Fitting a minibinder to a Rhizophagus BTB domain

How does a small protein grip a surface where oily side chains lie beside charged ones? It must cover the former without stranding the latter away from water. Here the target is a BTB domain-containing protein from Rhizophagus, possibly just one domain of it, and the binder has 91 residues. Every structure and outcome below is a prediction model's estimate, and none has been measured.

The target sequence: MESKFWPELMNGLEQLFEKKENYDVIIQAGEEPNVQEIYAHSIILCCQSNYFRSNLREKKDGKFIFKKSNIPPKILENIIRQFISK

The starting binder: SRPLYKLMLKIALNMIKIILKENPGFPKKELEKLKKKAKAALKGGIPDTPEIKKYAKEIVKRLLKILKESGDPDFDEFIKLLEYMEEILSQ

Predicted starting complex, target first:
Amino acid sequence: MESKFWPELMNGLEQLFEKKENYDVIIQAGEEPNVQEIYAHSIILCCQSNYFRSNLREKKDGKFIFKKSNIPPKILENIIRQFISK
Amino acid sequence: SRPLYKLMLKIALNMIKIILKENPGFPKKELEKLKKKAKAALKGGIPDTPEIKKYAKEIVKRLLKILKESGDPDFDEFIKLLEYMEEILSQ
Repeated sequence: MESKFWPELMNGLEQLFEKKENYDVIIQAGEEPNVQEIYAHSIILCCQSNYFRSNLREKKDGKFIFKKSNIPPKILENIIRQFISK
Repeated sequence: SRPLYKLMLKIALNMIKIILKENPGFPKKELEKLKKKAKAALKGGIPDTPEIKKYAKEIVKRLLKILKESGDPDFDEFIKLLEYMEEILSQ
């Protein structure tokens, strides 16, 4: 059974993702010519994913830059939504 | 960075709102004070990044103490997230 508070918190955070507010992660997703930038939040990604916790390393101008060329942008965006909505 | 610290304040504010809504027997007075502080910091347009960080650090620390002292396992995921925030704020 999940905590009764966590799902409601994550539901509220989904709006920040969709509105691209307060992001500190830029993910460059997909292969040319279909590369897309996805704006996200390190706190959410790192809390929900050991992969991101281990791999968000490079900062430029206070933001994490992360390349994920082997995942189409739409699929990665949906994966991130699942982290927030779960 | 300023977006990160504002996000921490927004997350903490949302946690407080959820607790106050879903747990009416929980001690309200300290949480209402923290709610006011978080709202003021987000609304006041504080331009100084070290000052925003200081607000976030204080609120995260106090909220974390309140939730840990409750002993309620329904807060375990909130505590995990707040502990991660505190780690970042200490850097």

The binder's first and fourth helices lie against the target's helical residues Phe5, Trp6, Leu9, Leu13 and Ile43, with the target's Glu8 and Arg53 alongside. Each round alters the working design, the best so far, and is compared with it. Swapped residues always belong to the binder.

In round one, are serine in place of Leu4 and valine in place of Ile88 harmful or helpful? Neither; the prediction is roughly neutral. Leu4 rests on the target's Ile43, whereas serine only grazes its Asp24, and valine gives up Ile88's faint touch on that same Ile43. A hydrogen bond, a salt bridge and some packing vanish elsewhere. Both positions appear peripheral, and the working design stays.

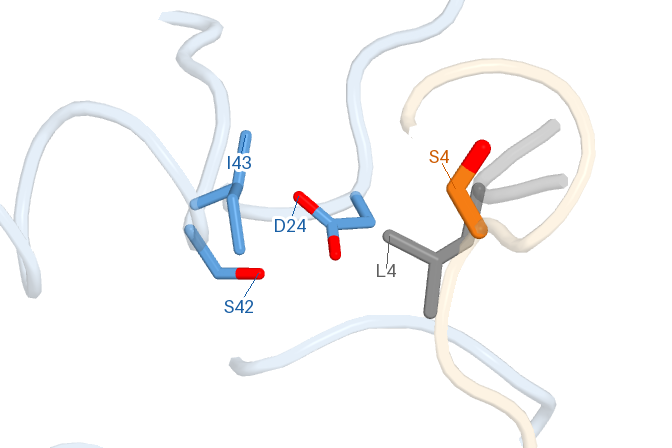
Serine in place of Leu4 near target Asp24, Ser42 and Ile43, with the old side chain gray, the new one orange and the target's residues blue. These views use one predicted model apiece and draw its polar contacts as dashes; a bond that most other predictions lack is treated as absent in the text.

Is predicted binding preserved, improved or reduced with asparagine in place of Leu7 and histidine in place of Ile18? Greatly reduced. Leu7 lies against the target's His41 and Ile43, and Ile18 against its Phe5, Glu8 and Leu9. The model cannot place the variant reliably. Polar groups probably suit these largely oily contacts poorly, though the blame cannot be divided.

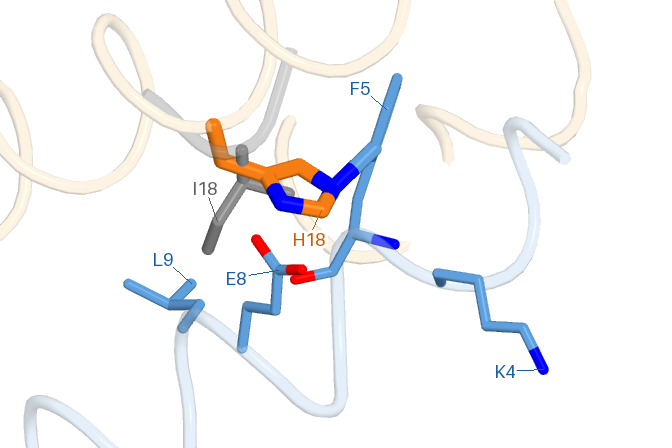
Histidine in place of Ile18, with target Lys4, Phe5, Glu8 and Leu9.

Is phenylalanine in place of Met8 a neutral change? No, it is predicted to be detrimental. Met8 leans on the target's Ile43, and with phenylalanine no dependable arrangement emerges. Both residues are hydrophobic, so shape is the likely issue: a rigid ring cannot bend around a neighbour as methionine can.

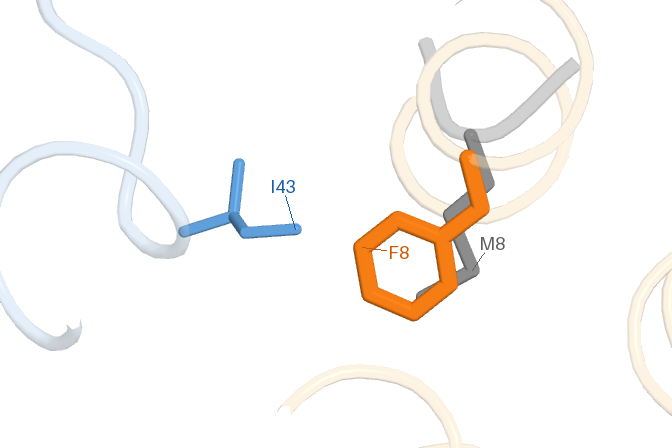
Phenylalanine in place of Met8, beside target Ile43.

Do methionine in place of Ile18 and leucine in place of Lys21 harm or help the complex? They harm it badly in the prediction, leaving its geometry uncertain. The pair removes both a branched side chain from the target's Phe5 and Leu9 and the charge that forms a salt bridge with its Glu8. Either loss could be responsible.

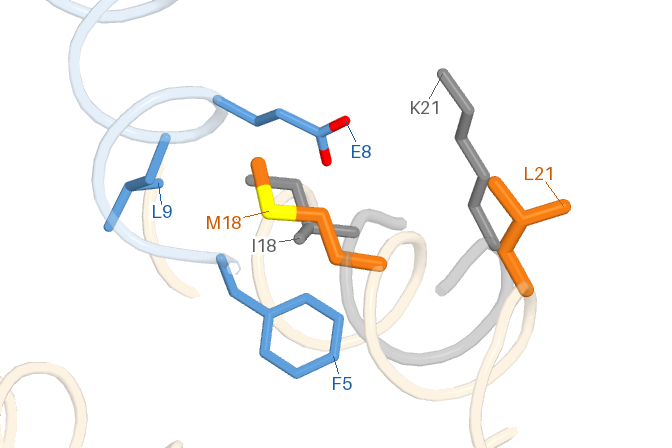
Methionine in place of Ile18 and leucine in place of Lys21, with target Phe5, Glu8 and Leu9.

Is binding expected to hold, rise or fall with tryptophan in place of Tyr84? To fall. Tyrosine, on the fourth helix, fits against the target's Ile43, Cys46 and Arg53, while the tryptophan variant finds no convincing fit. The wider ring may be too bulky, or the hydroxyl may be missed beside the arginine.

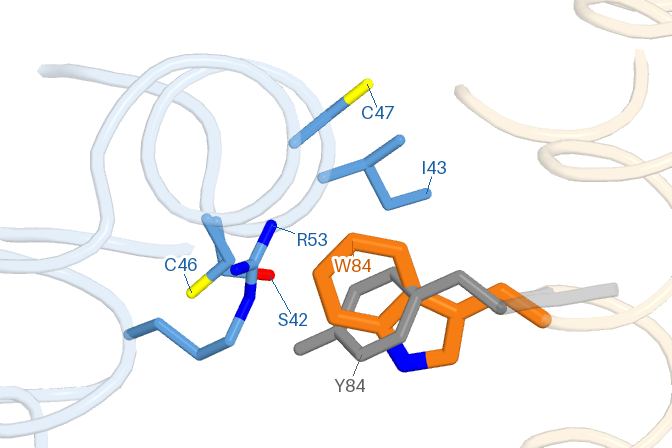
Tryptophan in place of Tyr84, with target Ser42, Ile43, Cys46, Cys47 and Arg53.

Are histidine in place of Ile18 and phenylalanine in place of Lys80 neutral together? No, the model finds them detrimental and is unsure where the binder sits. Lys80 only brushes the target's Cys47, whereas Ile18 is well engaged with its Phe5, Glu8 and Leu9. Every variant lacking Ile18 has fared poorly, which suggests that it matters, although it is never swapped alone.

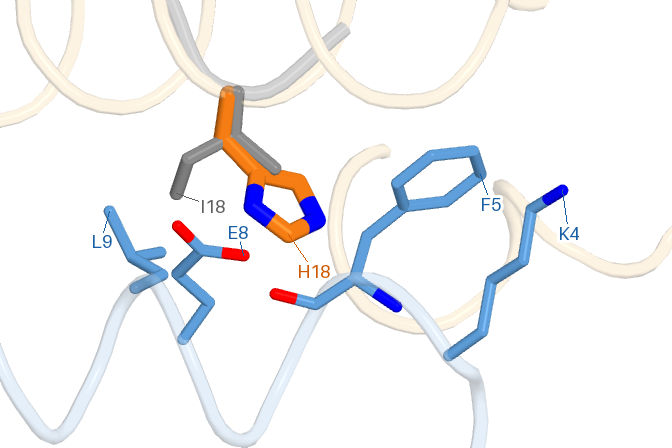
Histidine in place of Ile18, laid onto the earlier design's pose, with target Lys4, Phe5, Glu8 and Leu9.

Is glutamate in place of Met15 harmful or helpful? Very harmful, by prediction. Met15 covers the target's Leu9, and glutamate yields no trustworthy complex. A carboxylate pressed against leucine would shed water without gaining a partner, a plausible reason for the drop.

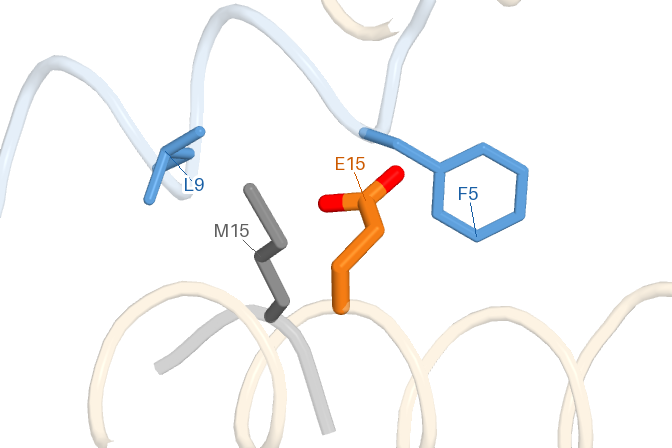
Glutamate in place of Met15, with target Phe5 and Leu9.

Is modelled binding preserved, improved or reduced with tryptophan in place of both Ile11 and Tyr84? Sharply reduced, with no clear docking. Ile11 nestles against the target's Leu9 and Leu13, where a double ring may find little room. Trp84 alone is already a setback near the target's Cys46 and Arg53, and the deeper fall suggests that Trp11 adds to it.

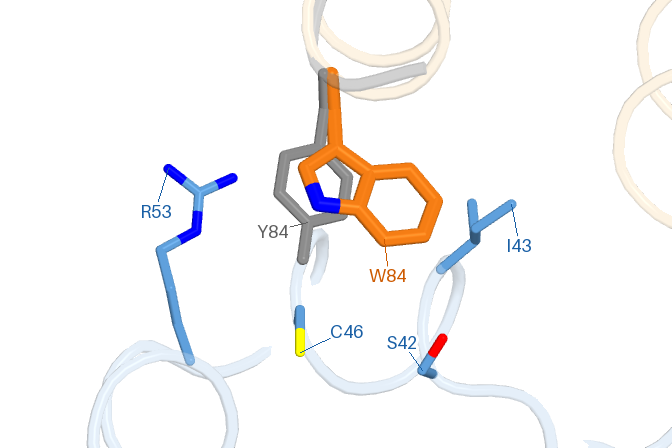
Tryptophan in place of Tyr84, laid onto the earlier design's pose, with target Ser42, Ile43, Cys46 and Arg53.

Is histidine in place of Glu22 neutral as far as binding goes? No, it is predicted to be beneficial. Glu22, on the first helix, touches the target's Phe5 but holds a negative charge near its Glu8. Histidine keeps the Phe5 contact and hydrogen-bonds to Glu8, so a repulsion apparently becomes an attraction. The binder's Glu77 also gains contact with the target's Ser3. This variant becomes the working design.

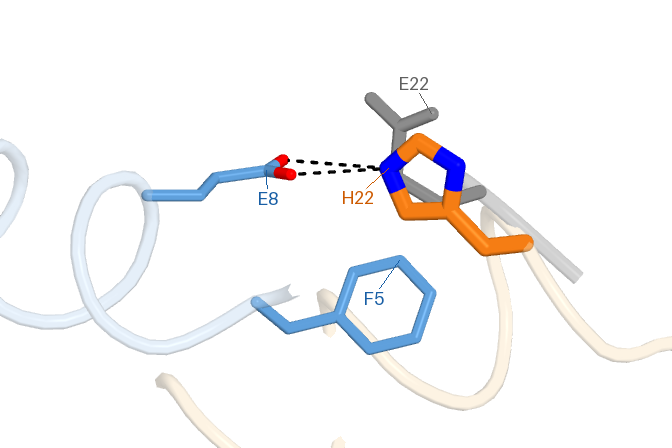
Histidine in place of Glu22, with target Phe5 and Glu8.

Does asparagine in place of Glu77 harm or help? Neither; the computed result is about level. Both side chains lie on the target's Ser3 and Trp6, and asparagine adds a hydrogen bond to Ser3 involving the backbone. Such a bond may merely replace one with water. Glu77 stays.

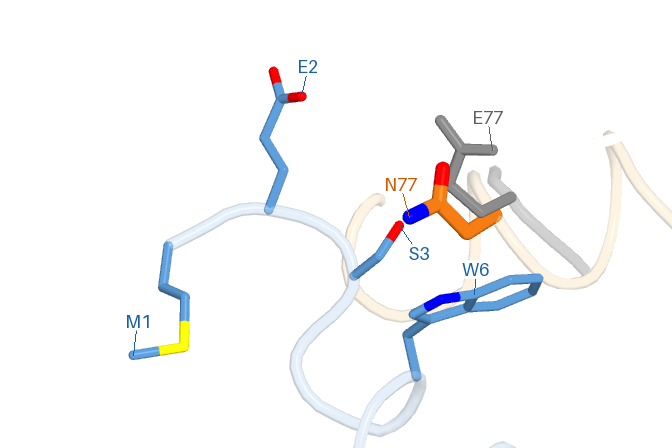
Asparagine in place of Glu77, with target Met1, Glu2, Ser3 and Trp6.

Is predicted binding preserved, improved or reduced with glutamate in place of Asp74 and tryptophan in place of Phe78? Preserved. Asp74, in a loop, touches the target's Lys4 and Phe5; the longer glutamate adds hydrogen bonds to their backbone and to its Ser3. Tryptophan covers the target's Phe5, Trp6 and Leu9 as phenylalanine does, while the binder's Glu77 slips off Ser3. The extra bonds bring no net gain, and neither swap is kept.

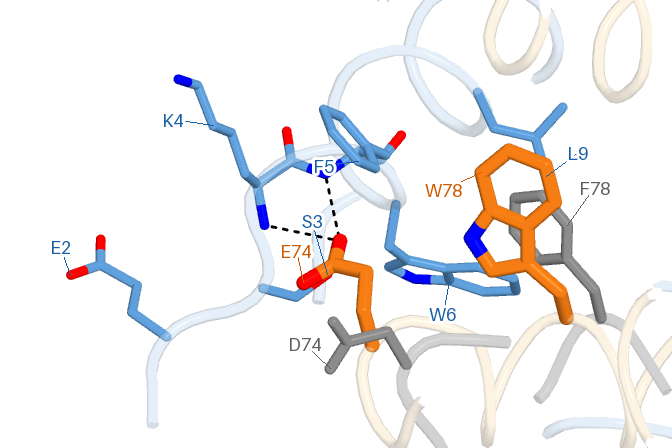
Glutamate in place of Asp74 and tryptophan in place of Phe78, with target Glu2, Ser3, Lys4, Phe5, Trp6 and Leu9.

Is lysine in place of Leu7 a neutral change? No, it is strongly detrimental in the model, which no longer settles on a placement. In the working design, Leu7 meets the target's Leu16 and His41. This lone swap supports the suspicion from round two that the spot needs a nonpolar side chain.

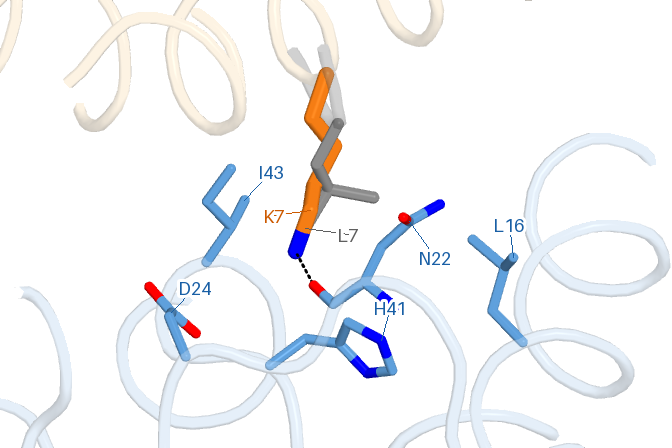
Lysine in place of Leu7, with target Leu16, Asn22, Asp24, His41 and Ile43.

Is phenylalanine in place of Met15 harmful or helpful? Harmful, the prediction says, though less so than glutamate. The ring still reaches the target's Leu9, but the binder loses contacts with the target's Ser3, Lys4 and Trp6 while gaining others at its Asn22 and Cys47. Perhaps the bulk nudges the binder out of position.

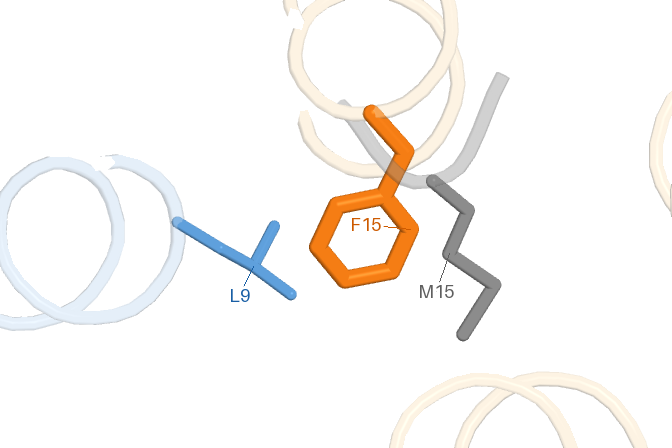
Phenylalanine in place of Met15, beside target Leu9.

What happens to predicted binding with lysine in place of Met15 and asparagine in place of Glu77? It drops steeply, and the binder's position becomes doubtful. Asn77 alone is tolerated beside the target's Ser3 and Trp6, so lysine is the likely cause. The target's Leu9 seems to reject a neighbouring charge of either sign.

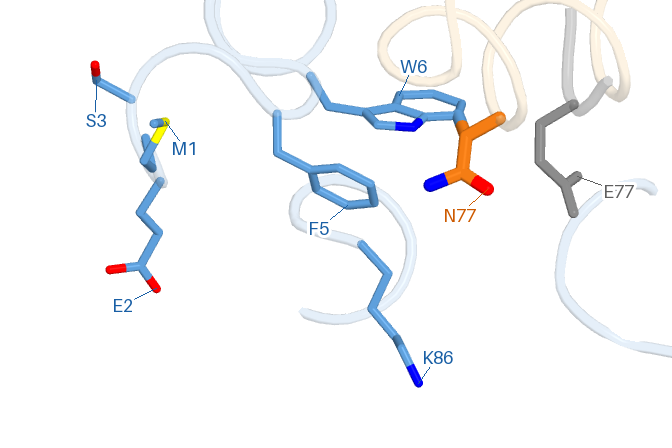
Asparagine in place of Glu77, with target Met1, Glu2, Ser3, Phe5, Trp6 and Lys86.

Is valine in place of Leu4 neutral? Yes, as modelled. Leu4 now only skims the target's Asp24, Ser42 and Ile43. Valine settles against that isoleucine while the binder's Met85 loses its hold there, possibly an even trade. The working design is unchanged.

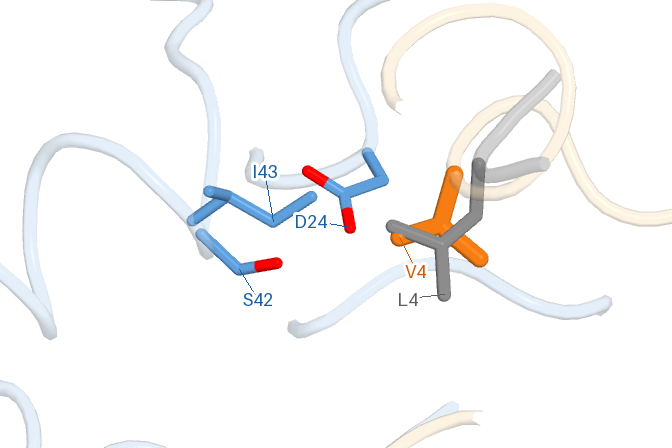
Valine in place of Leu4, with target Asp24, Ser42 and Ile43.

Does tyrosine in place of Phe78 hurt or help the complex? Neither, to judge by the prediction. The ring stays on the target's Phe5, Trp6 and Leu9 and adds a hydrogen bond to the Phe5 backbone. The binder's Ser1 picks up the target's Gly62, but contacts with its Ser3 and Lys4 lapse. Aromatic coverage seems to be what counts, and Phe78 remains.

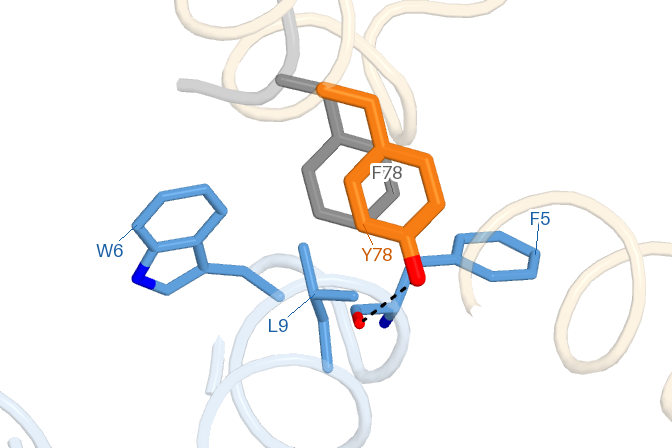
Tyrosine in place of Phe78, with target Phe5, Trp6 and Leu9.

Is computed binding preserved, improved or reduced with glutamate in place of Asp74 alone? Preserved. Glutamate keeps the target's Phe5, gives up its Lys4 and makes a backbone hydrogen bond with its Ser3, which the binder's Glu77 releases. This loop seems to accept either acid, and the swap is not adopted.

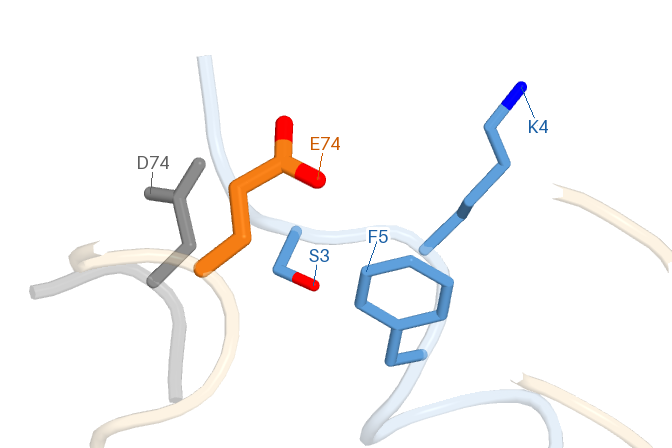
Glutamate in place of Asp74, with target Ser3, Lys4 and Phe5.

Are serine in place of Lys43 and methionine in place of Leu81 neutral? No, they are predicted to be highly beneficial, and both enter the working design. The binder's position 43, on its second helix, has no lasting target contact either way. Met81 meets the target's Trp6, Ile43 and Cys47, just as leucine does, though its flexible chain may fit them better. The binder's Ser1 gains a hydrogen bond to the target's Gly62 backbone, and its Pro3 reaches the target's Asp24. That bond also appears with Tyr78 without benefit, so the contacts leave the gain largely unexplained, and neither swap can claim it alone.

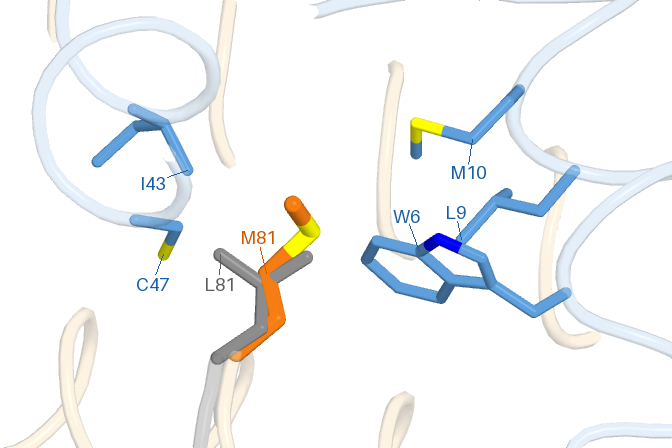
Methionine in place of Leu81, with target Trp6, Leu9, Met10, Ile43 and Cys47.

Are isoleucine in place of Leu4 and arginine in place of Leu7 harmful or helpful? Severely harmful, by prediction. Ile4 keeps the target's Ile43, while Arg7 leaves its His41 and hydrogen-bonds to its Asn22 backbone. The binder's Ser1 and Pro3 lose their new contacts, and its Lys80 approaches the like-charged Lys86 of the target. Since position 4 tolerates other swaps, arginine is the likelier culprit. Both are discarded.

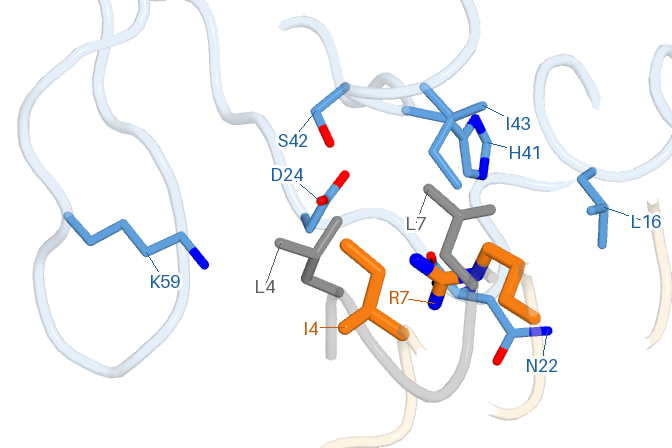
Isoleucine in place of Leu4 and arginine in place of Leu7, with target Leu16, Asn22, Asp24, His41, Ser42, Ile43 and Lys59.

The best design overall carries His22, Ser43 and Met81, and is predicted to bind far better than the start, with a confidently modelled interface.

Its sequence: SRPLYKLMLKIALNMIKIILKHNPGFPKKELEKLKKKAKAALSGGIPDTPEIKKYAKEIVKRLLKILKESGDPDFDEFIKMLEYMEEILSQ

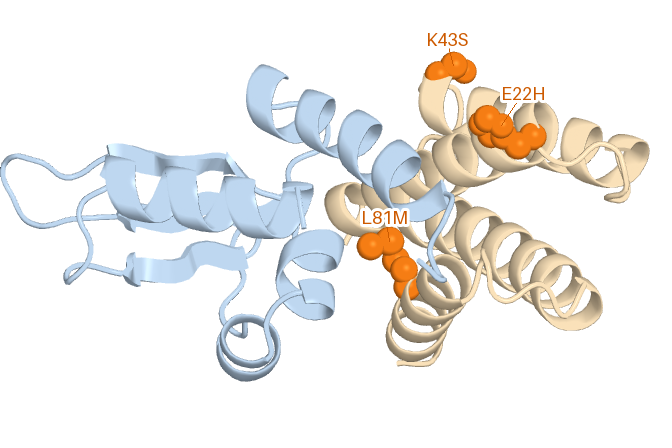
The whole final complex, with the target pale blue, the binder pale orange and side chains that differ from the start as orange spheres.

What does this target want? The predictions favor a close-fitting nonpolar stripe on the binder's first helix: Leu7 and Met8 against the target's Ile43, Ile11 against its Leu13, and Met15 and probably Ile18 against its Leu9. Beside the target's Glu8, they favor a hydrogen-bonding histidine over an acid at binder position 22, with Lys21 retained as a salt-bridge partner.

On the fourth helix, they favor an aromatic ring at 78 over the target's Phe5, Trp6 and Leu9, tyrosine at 84, and methionine at 81, tested only together with Ser43. Binder positions 4, 74 and 77 allow some variation, but extra hydrogen bonds at the edges earn little. The predictions argue against charge at binder positions 7 and 15, and against bulkier rings at 8, 15, 84 and probably 11.